Engineer: What chemical problem does this site pose? The target is the tail assembly chaperone from Moraxella, possibly one domain of it.
Target sequence: MAKTLTDDELAQLERQEQEQAQAKQTQNEPDYAQDLSILFPNQSLLIGGKTVKLKEYAFVEWLALRQTYAPFIAKFTALMTASDDVLVDDVLAFFEDEFADLKGLLLASLDEPADFLDSLTLTEMESLMLGWWQVNKHFFMKSVVRAVRKNQTKSQSAGA
The binder is a 79-residue minibinder.
Starting binder: SANFSARELEDYEAMLRLGRQKYRRRLAEEGVDPADLSEEERRRRIRENVRAQRNAFSLVVPNPELQDLFERTLYEQLQ

Predicted structure:
């Protein structure tokens, strides 16, 4: 049996929906960004009042980037596999030390001109780097996973 | 569970394997046999190492449920 809503009941439902939408908009920005990353791997960031989008590399694009930035990938793999105590600041310091290569990787994920990065503050650049990492980390983690599996196979053979 | 993506689970498992390799390598580099440690010192070493590795894990897998599971599981695997 269908229930017929009065004009007052319909208006109340619309206010409830509007209030729910407003509550979602007031969620902490880190939680909102994480939710979007789960559903949509591309990420939008607010940098100096501008909405900046980061994209996941296309597969063919990644093949070219992997070749060009092989030294960066190898050094990152060494950081993740050799050090026990890897903090966010250690990864950010690595990104700063290797920025000549990272700059190209960042720009490939952005739809911004190359000079966009020149004006960023430290905090803005670190937010961009971490956002880029969240969108594209699985490409780099393939190298780490491969190194881990190679070591695990040797250990199991030696210990068996 | 159904709440975790295939990418998350692959990274979770890789980080567990890496975590075991890192701890065992650390002991070998220091020349430490875990059988020679008191129970209290062995647990202390494991807790400190697992906490350090949780930081790296969170950069790779930001899901807090997997971060908690990683810490507990790695600790138990290293005991």
């Amino acid at each position: 049996m269908a229930k017929t809503l009065t004009d007052d009941e319909l208006a109340q439902l619309e206010r409830q929906e509007q209030e729910q939408a407003q509550a979602k908009q007031t969620q902490n920005e880190p939680d909102y960004a994480q939710d979007l990353s789960i559903l949509f791997p591309n990420q939008s960031l607010l940098i100096g009042g501008k909405t900046v989008k980061l994209k996941e590399y296309a597969f063919v694009e990644w093949l070219a980037l992997r070749q060009t930035y092989a030294p960066f990938i190898a050094k990152f793999t060494a950081l993740m596999t050799a050090s026990d105590d890897v903090l966010v600041d250690d990864v950010l310091a690595f990104f700063e030390d290797e920025f000549a290569d990272l700059k190209g990787l960042l720009l490939a994920s952005l739809d911004e001109p190359a000079d966009f990065l020149d004006s960023l503050t430290l905090t803005e650049m670190e937010s961009l780097m971490l956002g880029w990492w969240q969108v594209n980390k699985h490409f780099f983690m393939k190298s780490v996973v491969r190194a881990v599996r190679k070591n695990q196979t040797k250990s199991q053979s030696a210990g068996a | 569970s159904a709440n975790f993506s295939a990418r998350e689970l692959e990274d979770y498992e890789a980080m567990l394997r890496l975590g075991r390799q890192k701890y065992r390598r650390r002991l070998a580099e220091e020349g430490v046999d875990p059988a020679d440690l008191s129970e209290e010192e062995r647990r202390r070493r494991i807790r400190e190492n697992v906490r350090a590795q949780r930081n790296a894990f969170s950069l790779v897998v930001p899901n807090p449920e997997l971060q908690d599971l990683f810490e507990r599981t790695l600790y138990e695997q290293l005991q």

Analyst: The site mixes characters. Val88, Val91, Met141, Val145 and Val148 of the target offer greasy helix surface, while Asp84 and Asp85 put negative charge on a loop beside it. Lys137, His138 and Arg149 add polar or positive groups. A binder has to bury the grease and answer both charges at once. It does so with two helices: helix 1 runs along Val145, Val148 and the start of the loop, and helix 2 covers the loop and Met141. Every structure and outcome we discuss is a computed prediction; nothing here has been measured in a laboratory.

Engineer: Start on helix 1, with glutamate 10 to lysine. What does the old residue do?

Analyst: Glu10 sits at the edge of the interface, with only slight contact to the target's Val145 and Arg149. With lysine there, predicted affinity decreases sharply, and the template stays as it is. The variant is not placed reliably, so there are no new contacts to read. A likely reason is charge: the edit trades a negative group near Arg149 for a positive one.

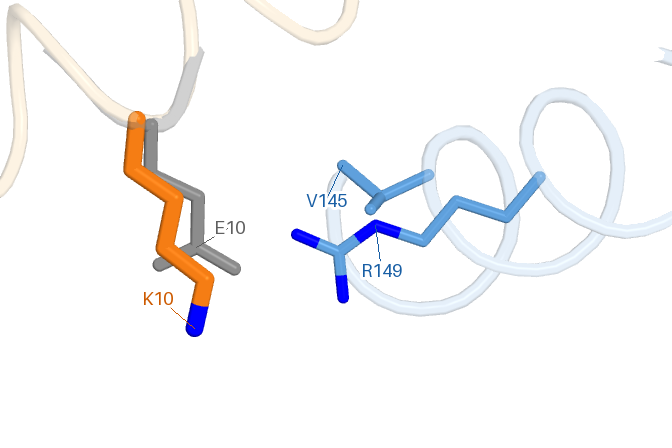
Glutamate 10 to lysine, with the old side chain gray, the new one orange and the target's Val145 and Arg149 blue; the variant is laid onto the earlier design's pose. In every panel, a dashed line is a polar contact in that particular model; the text counts only contacts that most of the models share.

Engineer: The next step combines three edits: alanine 14 to arginine, leucine 59 to isoleucine and proline 62 to alanine.

Analyst: Ala14, on helix 1, lies against the target's Val145. Leu59, on helix 2, covers Val91, and its backbone hydrogen-bonds to Trp133. Pro62, in the loop after helix 2, makes minor contact with Gln134 and Lys137. The trio is far inferior by the score and is dropped. Again the binding pose is unreliable. A large charged arginine facing Val145 may be part of the trouble, but nothing separates the three edits.

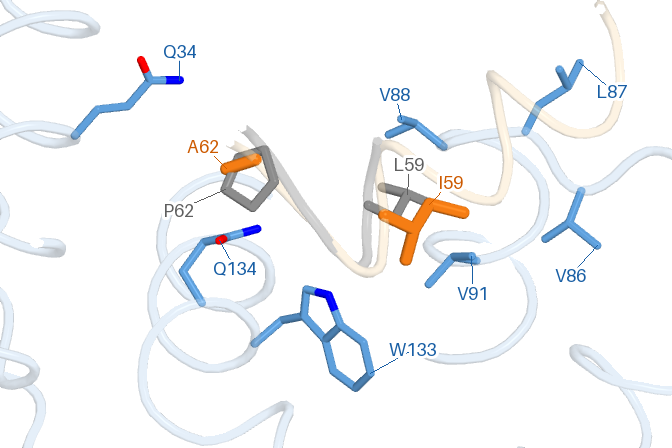
Leucine 59 to isoleucine and proline 62 to alanine, near the target's Val91, Trp133 and Gln134, with the variant laid onto the earlier design's pose.

Engineer: Now arginine 7 to histidine, glutamate 10 to isoleucine and leucine 59 to methionine, all together.

Analyst: Arg7, near the start of helix 1, forms a salt bridge with the target's Glu56 and both hydrogen-bonds to and lies against His138. Glu10 and Leu59 have the roles already described. By the score this variant is much inferior, so the template is unchanged. No dependable pose emerges, and the blame can't be divided. The edits do remove a full positive charge facing Glu56 and a negative one near Arg149, which may contribute.

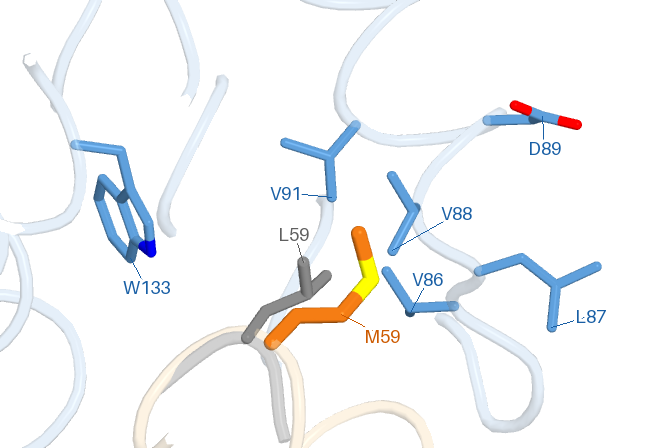
Leucine 59 to methionine, near the target's Val88, Val91 and Trp133, with the variant laid onto the earlier design's pose.

Engineer: What about arginine 7 to lysine on its own? The positive charge stays.

Analyst: The old side chain has the same partners, Glu56 and His138. Predicted affinity drops a long way, and arginine 7 is kept. The model gives no trustworthy placement for the lysine. Since the charge is conserved, charge alone evidently doesn't account for arginine's value here; the contacts don't reveal what does.

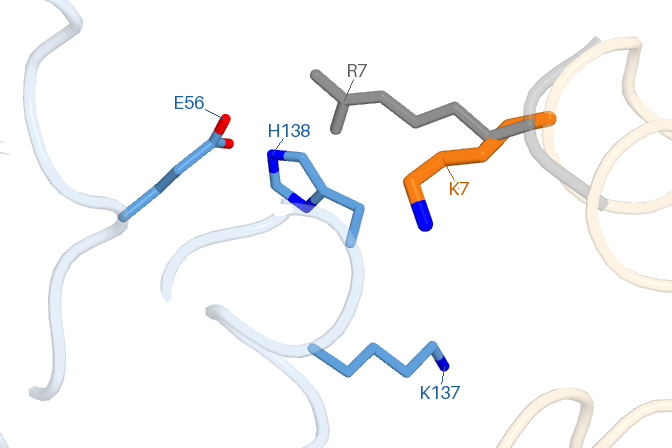
Arginine 7 to lysine, near the target's Glu56 and His138, with the variant laid onto the earlier design's pose.

Engineer: Over to helix 2: asparagine 55 to arginine.

Analyst: Asn55 rests against Leu87 in the target's loop. The edit is far superior by the score, and arginine 55 enters the template. It keeps the Leu87 contact and adds a salt bridge with Asp85. Elsewhere, Glu10 gains a salt bridge with Lys142 and Arg25 reaches Ala82, while Ala56 loses its contacts with Val86 and Leu59 leaves Val91. The probable gain is a positive side chain meeting an acidic loop.

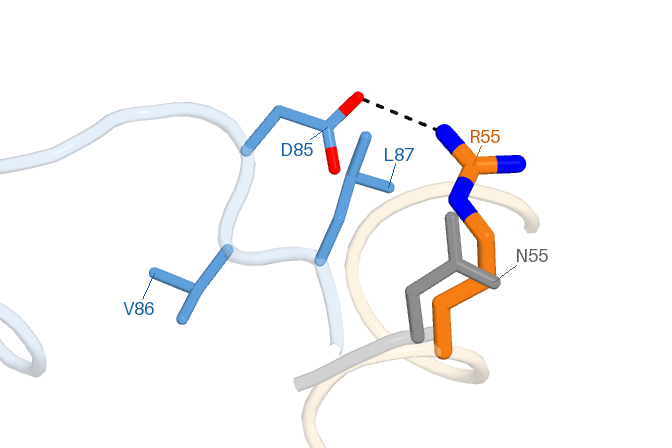
Asparagine 55 to arginine, near the target's Asp85, Val86 and Leu87.

Engineer: Arginine 25 to proline, then, on helix 1.

Analyst: In the template, Arg25 is busy: its side chain hydrogen-bonds to the backbone of the target's Thr81 and Ala82, touches Ala82 and forms a salt bridge with Asp84. Predicted affinity falls steeply, and the edit is rejected. The variant has no reliable pose. Proline removes all that polar reach and also fits poorly within a helix, so either effect could be responsible.

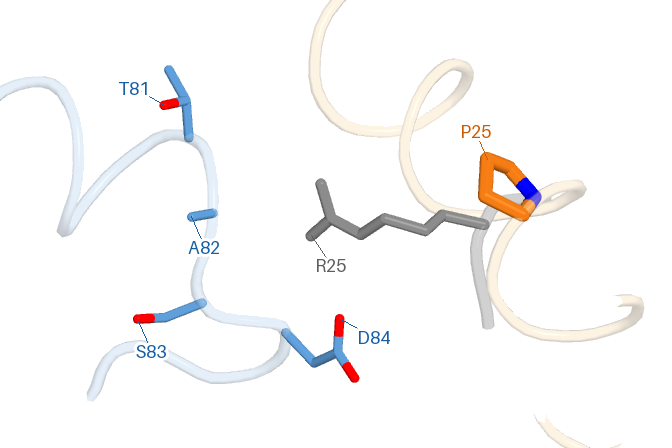
Arginine 25 to proline, near the target's Thr81, Ala82, Ser83 and Asp84, with the variant laid onto the earlier design's pose.

Engineer: Back on helix 2, consider alanine 52 to arginine.

Analyst: Ala52 is a small residue resting against the target's Asp85. Predicted affinity increases clearly, and arginine 52 joins arginine 55 in the template. The new side chain still lies against Asp85. Leu59 picks up Val86, while Arg17 loses its contact with Gln152. Placing a positive group by an aspartate is the likely benefit.

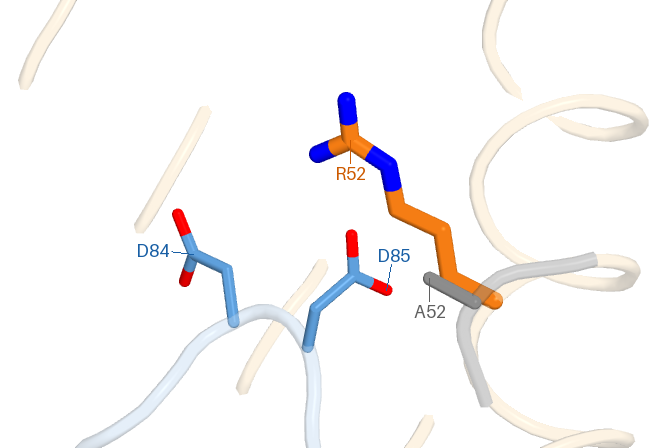
Alanine 52 to arginine, near the target's Asp84 and Asp85.

Engineer: Next come three edits at once: aspartate 11 to tyrosine, glutamine 21 to lysine and arginine 44 to glutamate.

Analyst: Asp11 touches the target's Met141 from helix 1. Gln21, further along, hydrogen-bonds through its side chain to the backbone of Val148. Arg44, on helix 2, has no steady target contact. The score hardly moves, so the template stands. Tyr11 spreads over His138, Met141 and Val145, but Lys21 loses the Val148 hydrogen bond and only grazes Asn151. Glu44 remains without a steady partner. The whole pose shifts too, with Arg7 losing Glu56. Gains and losses may cancel, though the edits can't be judged separately.

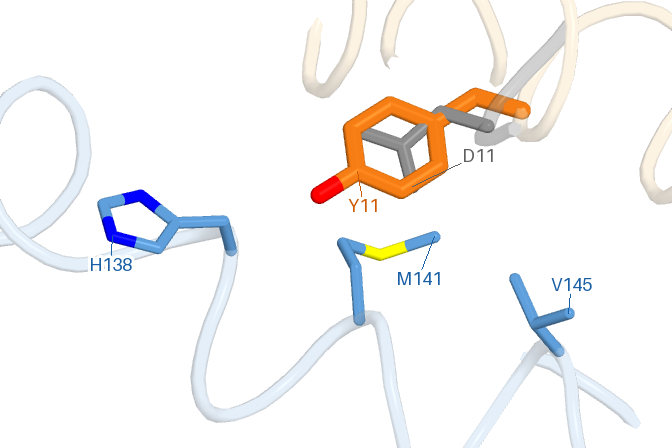
Aspartate 11 to tyrosine, near the target's His138, Met141 and Val145.

Engineer: And valine 60 to phenylalanine?

Analyst: Val60, late in helix 2, packs against the target's Met141. The phenylalanine variant is far inferior by the score and goes no further. It yields no dependable pose. Both side chains are greasy, so size is the likelier issue: the larger ring may not fit where valine does.

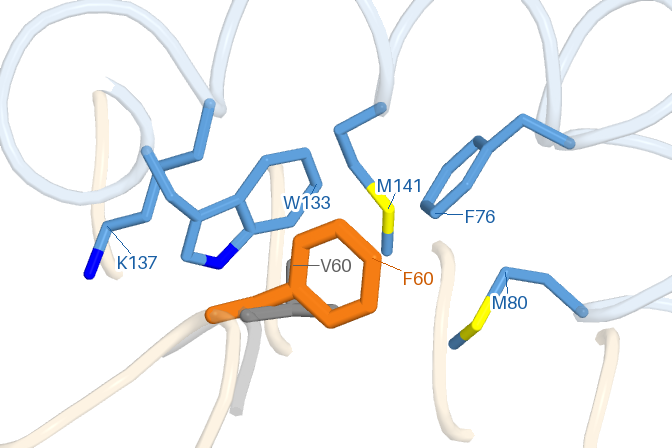
Valine 60 to phenylalanine, near the target's Trp133, Lys137 and Met141.

Engineer: Arginine 17 sits near a target arginine. What follows from arginine 17 to glutamine?

Analyst: Arg17, mid-helix 1, lies on Val148 with its positive charge close to the target's Arg149. Predicted affinity decreases, plainly but less drastically than in the worst cases, and the template keeps arginine. Gln17 still covers Val148, and the backbone of Val60 gains a hydrogen bond to Lys137. Relieving the like charges is evidently not enough by itself, and the contacts don't explain the loss.

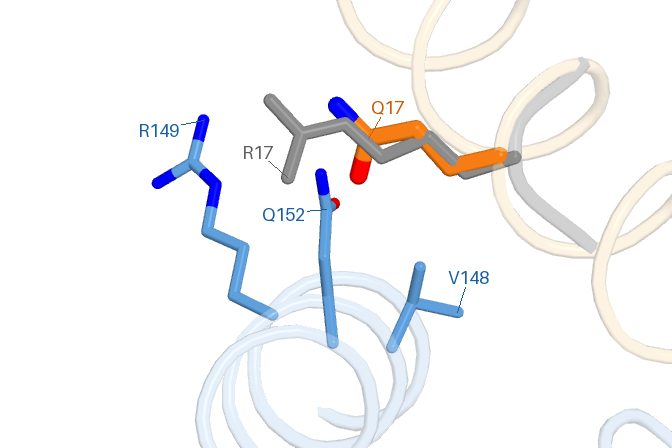
Arginine 17 to glutamine, near the target's Val148, Arg149 and Gln152, with the old binder laid onto the new pose.

Engineer: Methionine 15 to proline is another edit inside helix 1.

Analyst: Met15 packs on the target's Met80. The edit brings a severe drop in predicted affinity, and methionine stays. There is no reliable pose to inspect. Proline tends to disrupt a helix and gives up methionine's long greasy side chain; the first effect probably matters most.

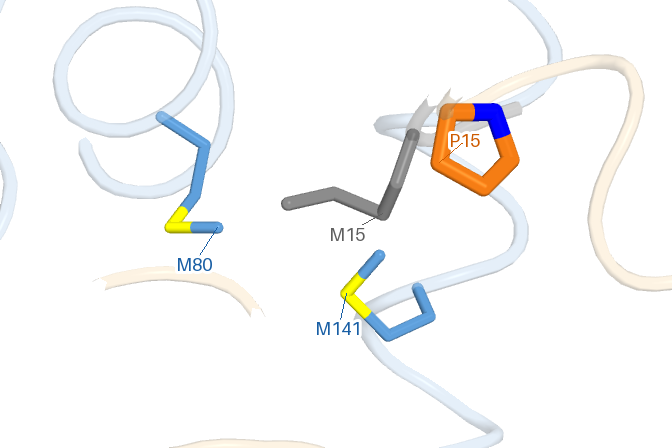
Methionine 15 to proline, near the target's Met80 and Met141, with the variant laid onto the earlier design's pose.

Engineer: Take arginine 7 to serine, glutamate 10 to arginine and glutamine 21 to histidine as one step.

Analyst: Arg7 bridges to Glu56 and lies on His138; Glu10 bridges to Lys142 and touches Val145; Gln21 hydrogen-bonds to the backbone of Val148. The combination is inferior by a wide margin, so none of it is retained. Ser7 has no steady target contact, Arg10 only brushes His138, and His21 rests on Asn151. Two salt bridges and a hydrogen bond disappear together, a plausible cause, but the share of each edit is unknown.

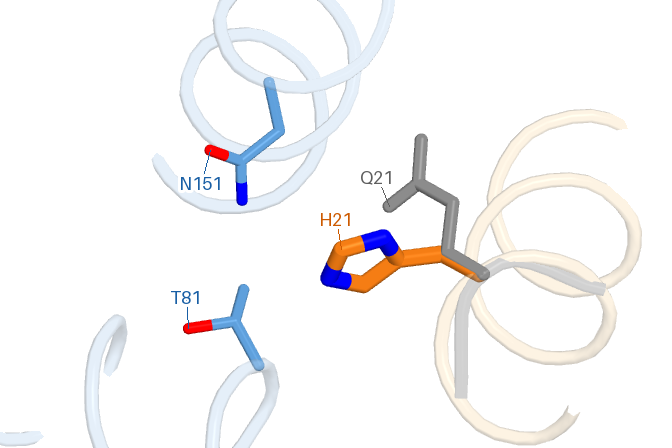
Glutamine 21 to histidine, near the target's Thr81 and Asn151, with the old binder laid onto the new pose.

Engineer: Two earlier edits return with a new one: aspartate 11 to tyrosine, arginine 17 to glutamine and proline 64 to glutamate.

Analyst: Asp11 touches Met141, Arg17 covers Val148 near Arg149, and Pro64, on helix 3, has no steady target contact. This set is superior by the score, a clear gain, and all three edits enter the template. Tyr11 contacts His138, Met141 and Val145. Gln17 covers Val148 and also touches and hydrogen-bonds to Gln152. Glu64 has no steady contact. Glu10 switches its salt bridge from Lys142 to Arg149, Gln21 gains Asn151, and Arg7 loses Glu56. The broader aromatic contact may help, but the benefit belongs to the set; glutamine 17 alone was worse.

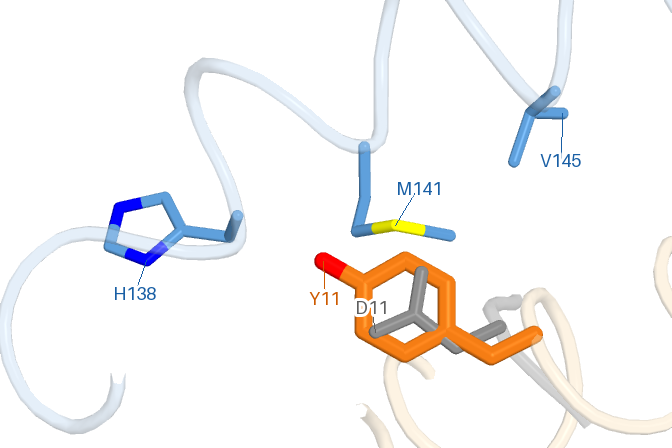
Aspartate 11 to tyrosine, near the target's His138, Met141 and Val145.

Engineer: Proline 62 to aspartate puts a charge in the loop. What changes?

Analyst: Pro62 has only a light touch on the target's Lys137. Predicted affinity is essentially unchanged, and proline remains in the template. Asp62 makes similarly light contact with Gln134 and Lys137. So marginal a position probably has little leverage.

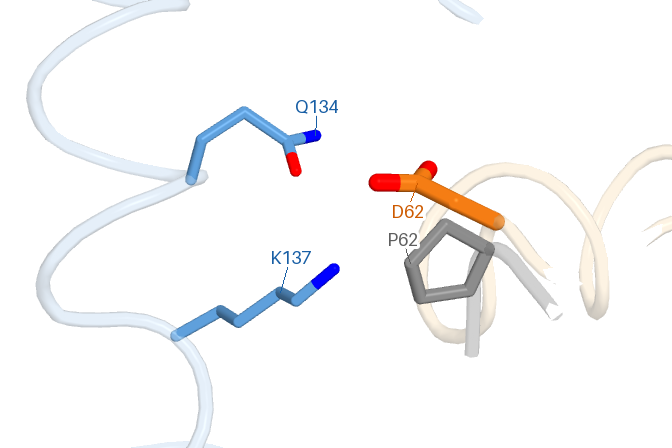
Proline 62 to aspartate, near the target's Gln134 and Lys137.

Engineer: Leucine 18 to threonine swaps a greasy side chain for a smaller, more polar one.

Analyst: Leu18, on helix 1, packs against the target's Thr81 and Val148. The threonine version is predicted to bind far more weakly, and leucine is kept. Thr18 touches the same two residues, but Arg7 loses its hydrogen bond to His138, and Gln21 loses those to Val148 and Asn151. Less greasy surface at the center of the contact is the likely reason.

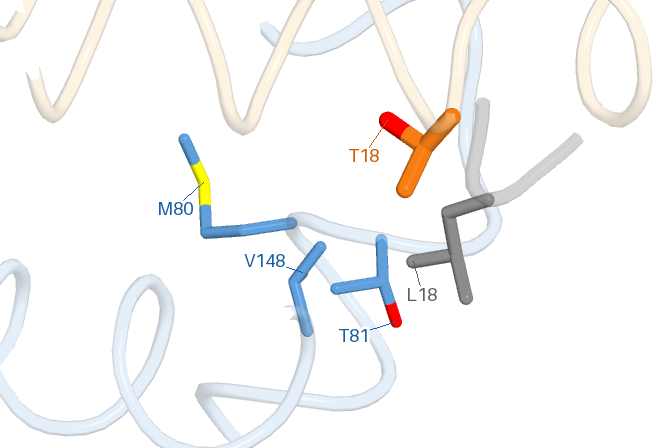
Leucine 18 to threonine, near the target's Met80, Thr81 and Val148.

Engineer: What about arginine 24 to tyrosine?

Analyst: Arg24 is on helix 1 but has no steady target contact. By the score the two versions are about level, so the template keeps arginine. Tyr24 finds no steady contact either, which fits the flat result.

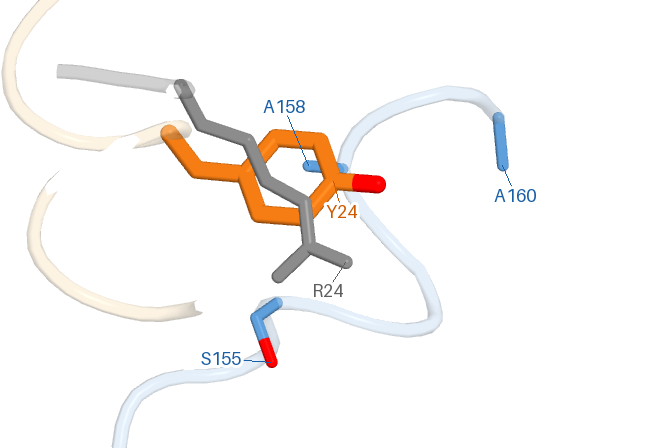
Arginine 24 to tyrosine, near the target's Ser155, Ala158 and Ala160.

Engineer: Which design ends up best, then?

Analyst: The template carrying tyrosine 11, glutamine 17, arginine 52, arginine 55 and glutamate 64. It is far superior to the starting binder by the score, and its interface is modelled with confidence.
Final binder: SANFSARELEYYEAMLQLGRQKYRRRLAEEGVDPADLSEEERRRRIRENVRRQRRAFSLVVPNEELQDLFERTLYEQLQ

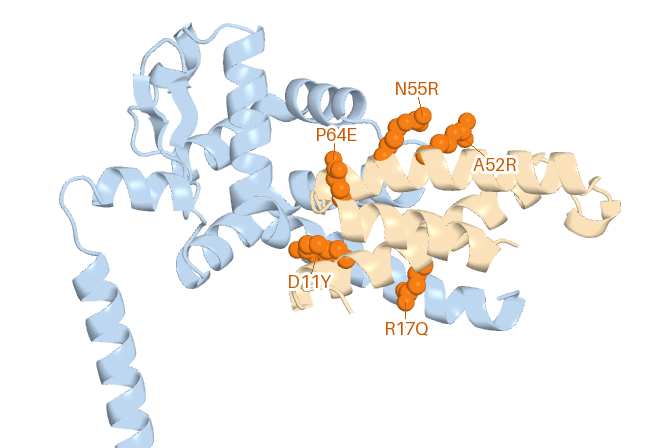
The whole final complex, with the target pale blue, the binder pale orange and the side chains that differ from the start shown as orange spheres.

Engineer: What does this target want from a binder?

Analyst: The predictions favor positive side chains on helix 2 facing the acidic loop. Arginine at 52 and at 55 each helps when added alone; in the final model, Arg52 bridges to Asp85 while Arg55 lies on Leu87. On helix 1, Arg25 serves the same loop through Asp84 and nearby backbone.

Along the greasy stretch, they favor leucine at 18 and a side chain no bulkier than valine at 60. Leu59 and Ala14 are best left alone, though their replacements were tried only in combinations. Tyrosine at 11 looks promising across Met141 and Val145, but it was never tested by itself.

At the polar end, keep arginine at 7 for His138; even lysine fails there. Keep glutamate at 10, near Arg149, since lysine is strongly disfavored. Gln21 makes useful-looking hydrogen bonds, with its replacements tested only in company. Glutamine at 17 is favored only alongside tyrosine 11 and glutamate 64.

Avoid proline within helix 1, and expect little from positions such as 24 and 62, which scarcely meet the target.